Mutational analysis of a minibinder against a rhodanese-related sulfurtransferase

The target was a rhodanese-related sulfurtransferase with the sequence: MDGEIGHEELEAILENGTDARVVDIRSPGAYERGHIPGSENVPLQQLVDDIEQFAGAERVVTVCPHGKSSVQAARLIASYEEFSGRAESFGPGLSAWDGPIESGRGEAETAGEGAGAPADEGPDAPF

The starting minibinder, which served as the first template, was: SPAIRELFREMLRILLKLYREGVFSREEMRKVIRDFEEALRKHGVKAEEEMEKIREAFEEIWKKRDELSPDEIFVEFLGPFVDLIDYIKKKEKQ

Folding the sequences together gives this model.
């Protein structure tokens, strides 16, 4: 079933090293400031431009700040006829994610600190 | 489905053009609607209610064109388009 997933299912995907792709559709800058470890950055424009990258993928989970634009991105992937897998969105969004965060430089404790922690409070952008 | 494939390709073209050039002219928006309608007609698909939702979305985007970012416009276009695709898929299963 295509739809939304919650924290526990996303955590299971990340821990089990499945065939699933966790796709962060935010800008590269937002991604670098903090993202879910193991996620990949495919900004919305790139996702549209290169939708063919999802051909043959078994499962894609899209992620954005509040779980709204990621729903539409997942629906777009599901509409692509060469995609026969499951396209889902992380419903809570990065603003509500309370799991690990990676910034490419920060450690988990550093990335989770203070008011500036991007994923715990969500990114600065409204998406 | 050939109809879905053609509509999907046209929607991608429009979104990429939007990102590259910013907001469309009103004439370009009307052309997009005509291109969608021709694709539906070419493949024998009747979806007048779904197309009305797309026309309404385009009019709202045009009204707010100076207030919306490309990502916001993307989200506004995509919903009605995917609704049209889902409608066609349901009809093809009947």
């Amino acid at each position: 079933m295509d739809g939304e997933i919650g924290h526990e299912e996303l955590e299971a995907i990340l821990e089990n090293g499945t065939d699933a792709r966790v796709v962060d559709i935010r800008s590269p800058g937002a991604y670098e400031r903090g993202h879910i470890p193991g996620s990949e950055n495919v900004p919305l424009q790139q996702l549209v431009d290169d939708i063919e990258q999802f051909a043959g993928a078994e499962r894609v989970v899209t992620v954005c700040p509040h779980g709204k634009s990621s729903v539409q991105a997942a629906r777009l992937i599901a509409s692509y006829e060469e995609f026969s897998g499951r396209a889902e969105s992380f419903g809570p969004g990065l603003s509500a994610w309370d799991g690990p965060i990676e910034s490419g430089r920060g450690e988990a404790e550093t990335a989770g600190e203070g008011a500036g922690a991007p994923a715990d409070e969500g990114p600065d952008a409204p998406f | 489905s050939p109809a879905i494939r053609e509509l999907f390709r046209e929607m991608l073209r429009i979104l990429l053009k939007l990102y590259r050039e910013g907001v469309f002219s009103r004439e370009e928006m009307r052309k997009v609607i005509r291109d969608f309608e021709e694709a539906l007609r070419k493949h024998g698909v009747k979806a007048e209610e779904e197309m009305e939702k797309i026309r309404e979305a385009f009019e709202e985007i045009w009204k707010k064109r100076d207030e919306l970012s490309p990502d916001e416009i993307f989200v506004e276009f995509l919903g009605p388009f995917v609704d049209l695709i889902d409608y066609i898929k349901k009809k093809e299963k009947q």

All structures and binding effects are model predictions and may differ from what experiments would find.

The first design, R5→K/F8→L/D71→Y, was predicted to bind worse than the template. Binder F8 had rested against target I51, L76, S79 and Y80, whereas the smaller leucine met V48 and L76 in a shifted pose. K5 paired with target E52 in place of E81, and Y71 added a hydrogen bond to target S69. These new contacts apparently did not compensate for the rearrangement along helix 1.

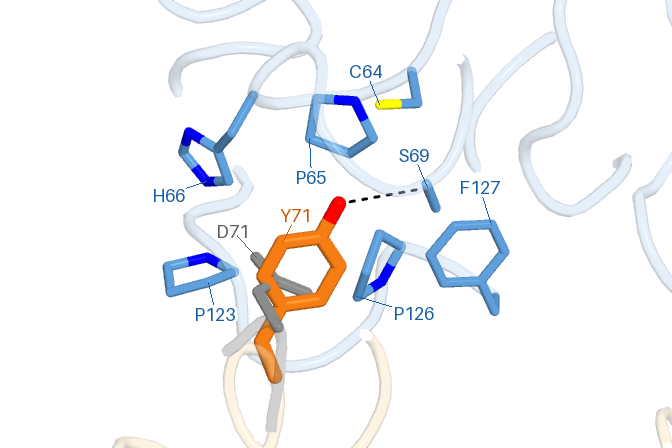
D71→Y near target H66, S69, P126 and F127, with the old binder laid onto the new pose (old side chain gray, new one orange, target residues blue). Dashes in these pictures mark polar contacts in a single prediction; the text follows the consensus of the predictions, so the two can differ.

With D71→E/E72→K/D86→Y, all in helix 4, predicted affinity was lower. E71 still touched target F127, position 72 made no lasting contact, and Y86 reached target D2, R75 and A78. However, binder F74 and L78 lost their contacts with target V48 and Q72, respectively, which may have outweighed the gain.

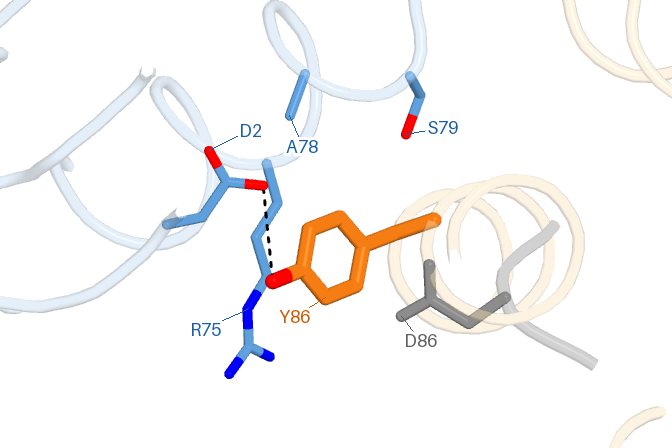
D86→Y with target D2, R75, A78 and S79.

P70→K/K89→R improved predicted binding and became the template. K89 had donated a hydrogen bond to the backbone of target A78, while R89 bonded to the backbone of S79 and lay against that residue. Salt bridges also appeared from binder R9 and R20 to target E52 and D49. Position 70 stayed off the target, but the shares of the two mutations were not separated.

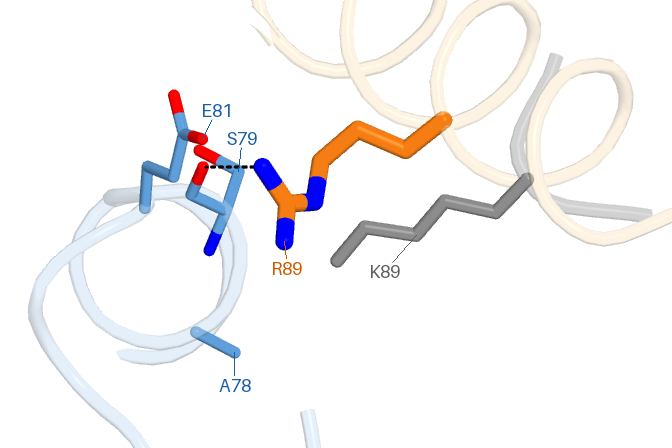
K89→R with target A78, S79 and E81.

On this template, R5→K/Y19→S was predicted to be deleterious. K5 touched target E81 without forming the salt bridge that arginine had made, and S19 remained against target Q45. The bridges from binder R9 and R20 also disappeared. Arginine's broad guanidinium group may pair better with E81, although loss of the tyrosine ring could also have contributed.

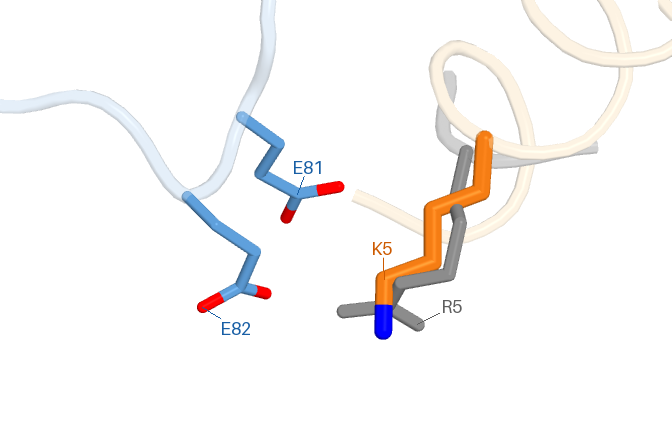
R5→K with target E81 and E82.

Predicted affinity was much lower for S1→D/R9→L/L16→F. L9 could not maintain the salt bridge to target E52, and F16 kept target Q45 and V48 but lost D49. D1 retained a backbone hydrogen bond to target E81, but the bridges from binder R5 and R20 broke. A more negative helix 1 probably suited this acidic surface poorly.

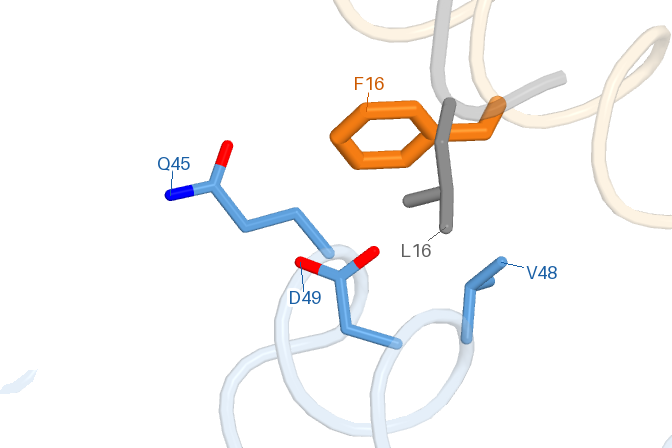
L16→F with target Q45, V48 and D49.

D86→N/R89→K left predicted binding essentially unchanged, and the template was kept. N86 gave up a salt bridge with target R75, while K89 preserved the hydrogen bond to the backbone of target S79. Neither that bridge nor arginine at position 89 therefore seemed essential.

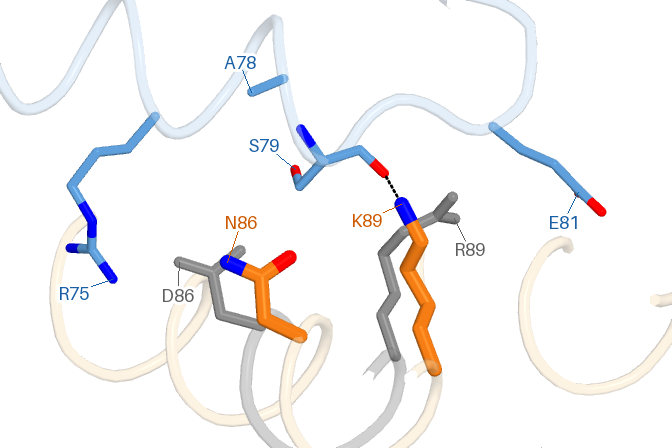
R89→K and D86→N with target R75, A78, S79 and E81.

The combination S1→T/D86→N was expected to reduce affinity. N86 again lost the bridge to target R75, and T1 only grazed target E81, where S1 had made a backbone hydrogen bond. Because N86 had been tolerated alongside K89, the change at the binder's N terminus was the likelier cause.

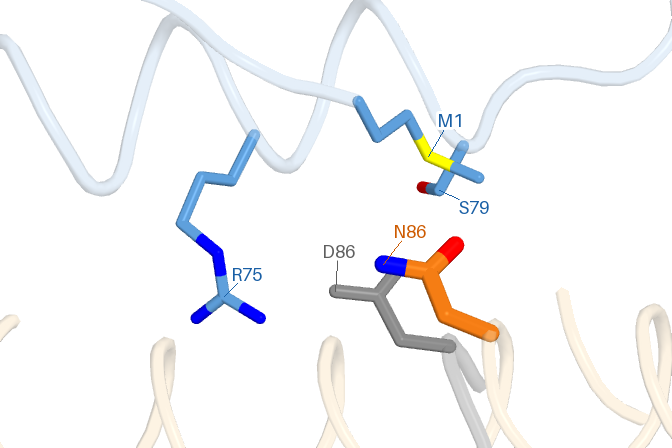
D86→N with target M1, R75 and S79.

F8→V/L78→K was predicted to bind far worse, and the binder could not be placed reliably on the target. In the template, F8 covered target I51, L76, S79 and Y80, and L78 lay against target L44 and Q72. Shrinking one hydrophobic side chain and charging the other plausibly disrupted the center of the interface.

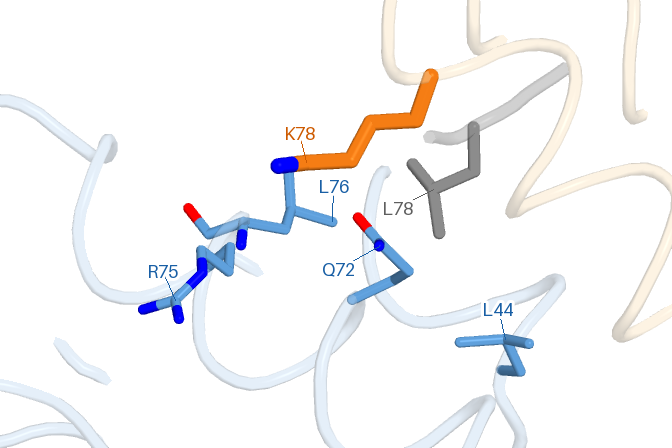
L78→K with target L44, Q72, R75 and L76.

Predicted binding was reduced by L16→E/V75→L. Binder L16 had contacted target Q45, V48 and D49, whereas glutamate placed a negative charge beside D49, and the bridge from binder R20 to that residue was lost. L75 made fuller contact with target L44, S69 and Q72, but any benefit was probably outweighed by the repulsion.

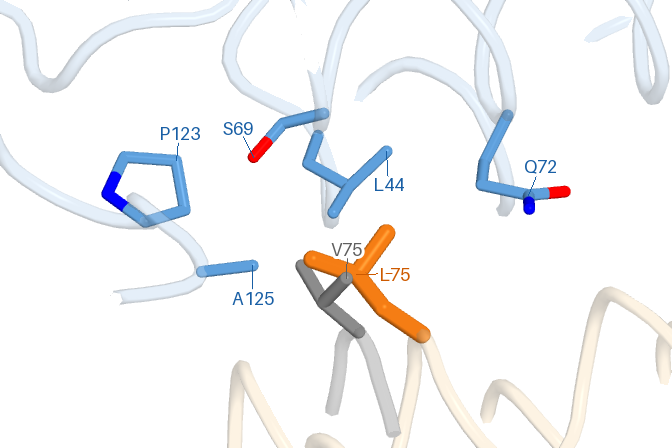
V75→L with target L44, S69 and Q72.

F74→L/L78→I/K90→E gave higher predicted affinity and was carried forward as the template. L74 kept phenylalanine's contacts with target L44, Q45 and V48, while I78 added target L76 to L44 and Q72. E90 made no lasting contact. Binder L15, V75 and V82 gained contacts, although L12 left target V48 and D86 lost its bridge to target R75. The aliphatic pair may have seated helix 4 better on the hydrophobic patch, but no mutation was tested alone.

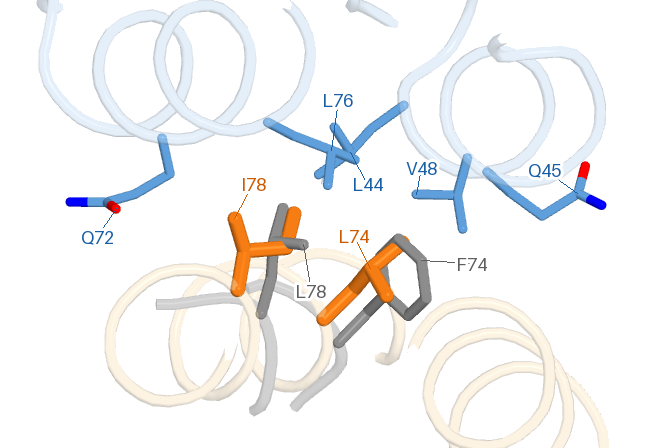
F74→L and L78→I with target L44, Q45, V48, Q72 and L76.

Against the new template, E6→R/L16→F/M29→L was predicted to be strongly deleterious. F16 touched target Q45 and D49 but no longer V48, which also lost its contact with binder L15. Positions 6 and 29 stayed off the target. As in the earlier F16 design, the ring may have been too bulky for this site.

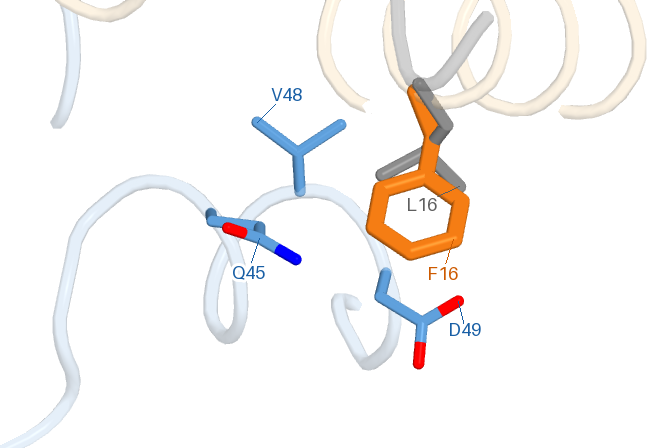
L16→F beside target Q45, V48 and D49.

The design F8→W/R20→K/F58→L had lower predicted affinity. W8 retained target L76, S79 and Y80, reached I51 and formed a hydrogen bond to the S79 backbone. Binder positions 20 and 58 had no stable contacts before or after, so the interface did not explain the decline.

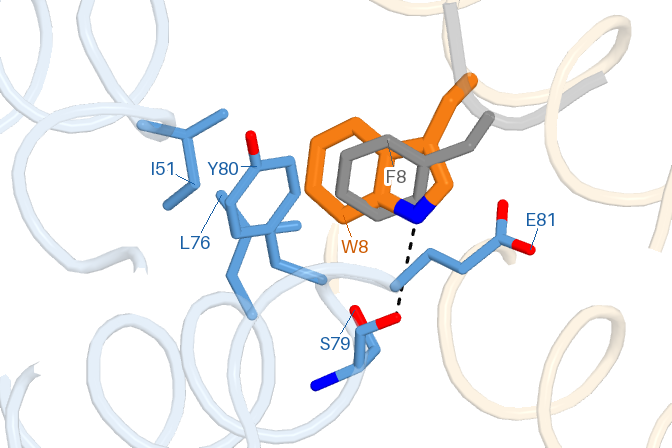
F8→W with target I51, L76, S79, Y80 and E81.

F8→W/R20→K alone was predicted to be neutral and was not adopted. W8 lay against target I51, S79 and Y80 and hydrogen-bonded to S79, but left L76. Comparison with the preceding design implicated F58→L in that decline, perhaps through poorer packing of helix 3 within the binder.

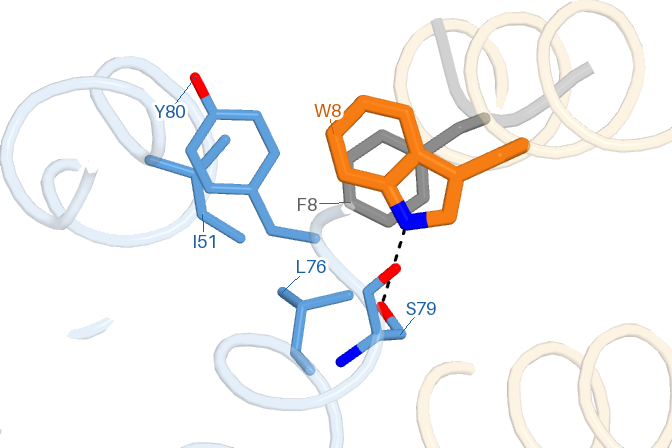
F8→W with target I51, L76, S79 and Y80.

F8→W/L16→H reduced predicted binding. W8 contacted target I51, L76 and Y80 without bonding to S79, while H16 gained a hydrogen bond to target D49 and lost V48. Since tryptophan had been tolerated before, the loss of leucine's nonpolar contact was the more plausible cause.

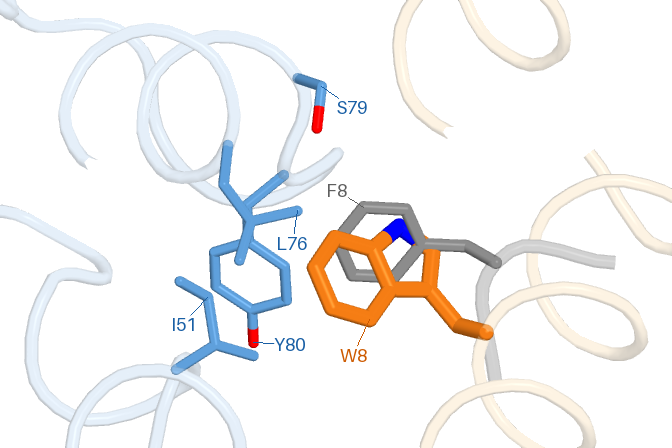
F8→W among target I51, L76, S79 and Y80.

S69→I/E72→M/V75→H was expected to reduce affinity sharply and yielded no dependable model of the complex. Of the mutated binder residues, only V75 had been in regular contact with the target, at S69 and Q72. A larger, polar histidine may not have fitted there, although effects of the other mutations could not be excluded.

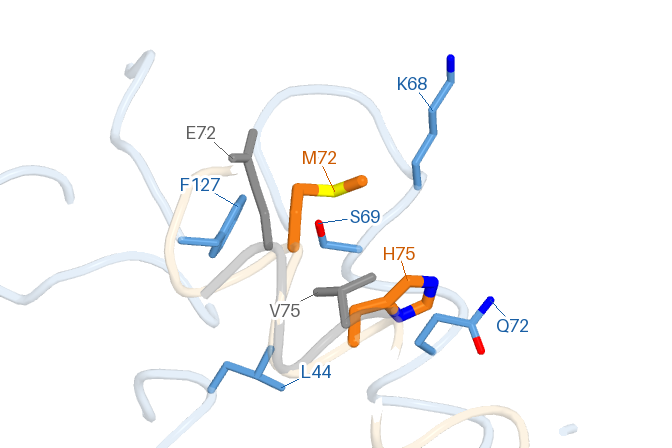
V75→H and E72→M laid onto the template's pose, with target L44, K68, S69, Q72 and F127.

For R5→N/K70→R/L74→F, predicted binding was greatly reduced. N5 replaced the salt bridge to target E81 with a hydrogen bond, and R70 stayed off the target. F74 lost target Q45, while binder I78, V82 and L15 lost target L76, S79 and V48, respectively. Both weaker charge pairing and the reversal of earlier packing gains probably contributed.

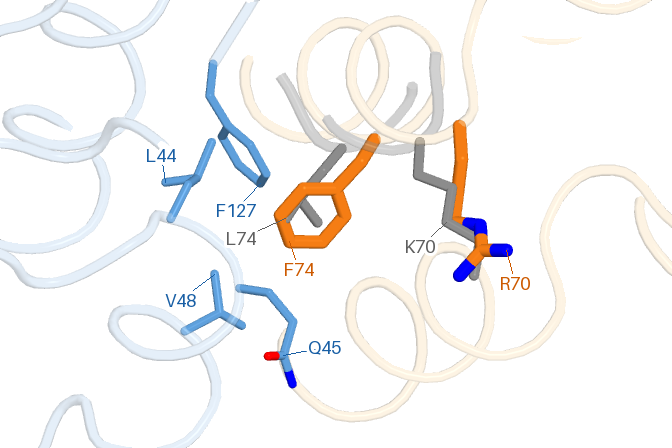
L74→F and K70→R with target L44, Q45, V48 and F127.

L16→N/K70→I/E72→G was predicted to bind worse. Like histidine, N16 formed a hydrogen bond to target D49 at the expense of V48, again suggesting a preference for leucine. Binder positions 70 and 72 made no lasting contacts, though glycine might have destabilized helix 4.

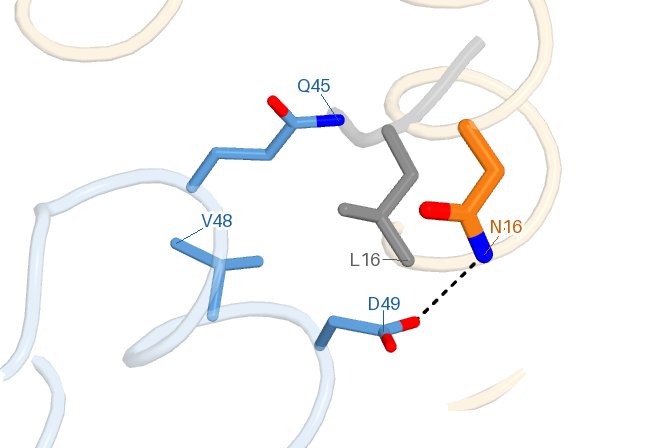
L16→N with target Q45, V48 and D49.

Predicted affinity was about the same with E6→R/V75→A, so the template was retained. A75 kept valine's contacts with target S69 and Q72, and R6 did not engage the target. A small side chain thus appeared sufficient at position 75, and E6→R seemed an unlikely cause of the large decline in the earlier design that contained it.

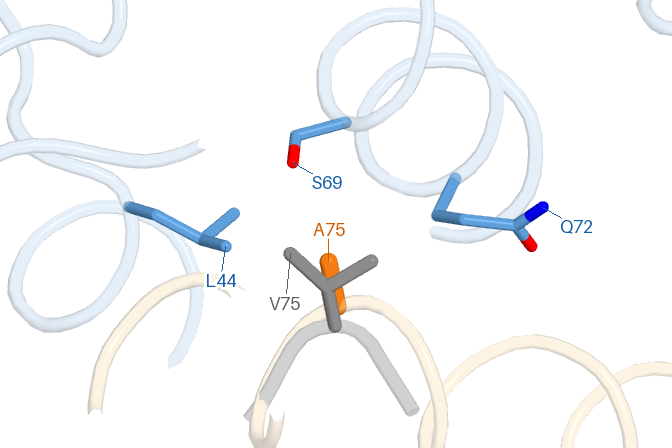
V75→A with target L44, S69 and Q72.

D71→Y/L74→M was predicted to be neutral and was not carried forward. Y71 exchanged target F127 for L44, S69 and P123, with a hydrogen bond to S69. M74 kept target L44 but lost Q45 and V48, and binder I78 left target L76. Gains and losses may have roughly canceled.

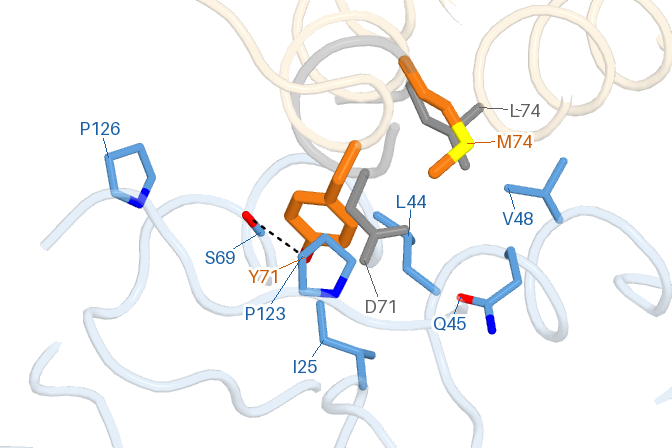
D71→Y and L74→M with target L44, Q45, V48, S69 and P123.

The best design overall carried P70→K/F74→L/L78→I/K89→R/K90→E and was predicted to bind far better than the starting minibinder, with a confidently modeled interface. Its sequence was: SPAIRELFREMLRILLKLYREGVFSREEMRKVIRDFEEALRKHGVKAEEEMEKIREAFEEIWKKRDELSKDEILVEFIGPFVDLIDYIREKEKQ

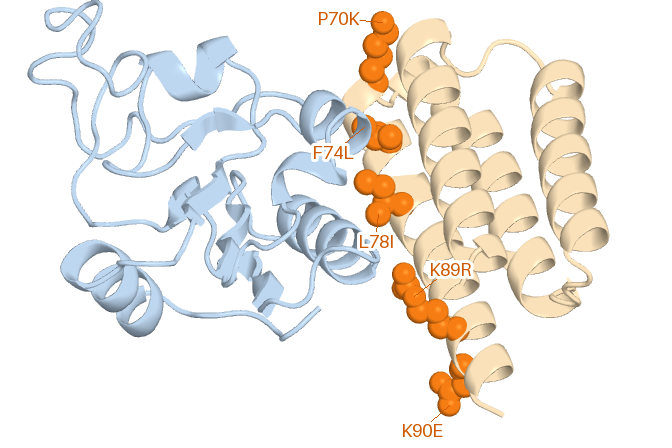
The final complex, with the target pale blue, the binder pale orange and side chains that differ from the start as orange spheres.

Overall, the predictions favored a binder whose helices 1 and 4 covered target L44, V48 and L76 with nonpolar side chains. They favored an aromatic residue at binder position 8, leucine at 16, and L74 together with I78, supported by L15, Y19, V82 and a small residue at 75. Around this center, the best design had salt bridges from R5 to target E81 and from D83 to target R75, and a basic residue at 89 bonded to the backbone of target S79. Changes to avoid, inferred mostly from combined mutations, were replacing R5, shrinking F8, placing aromatic, polar or acidic residues at 16, and introducing histidine at 75, lysine at 78 or leucine at 58. Extra hydrogen bonds did not improve predicted binding where nonpolar contact was given up in exchange.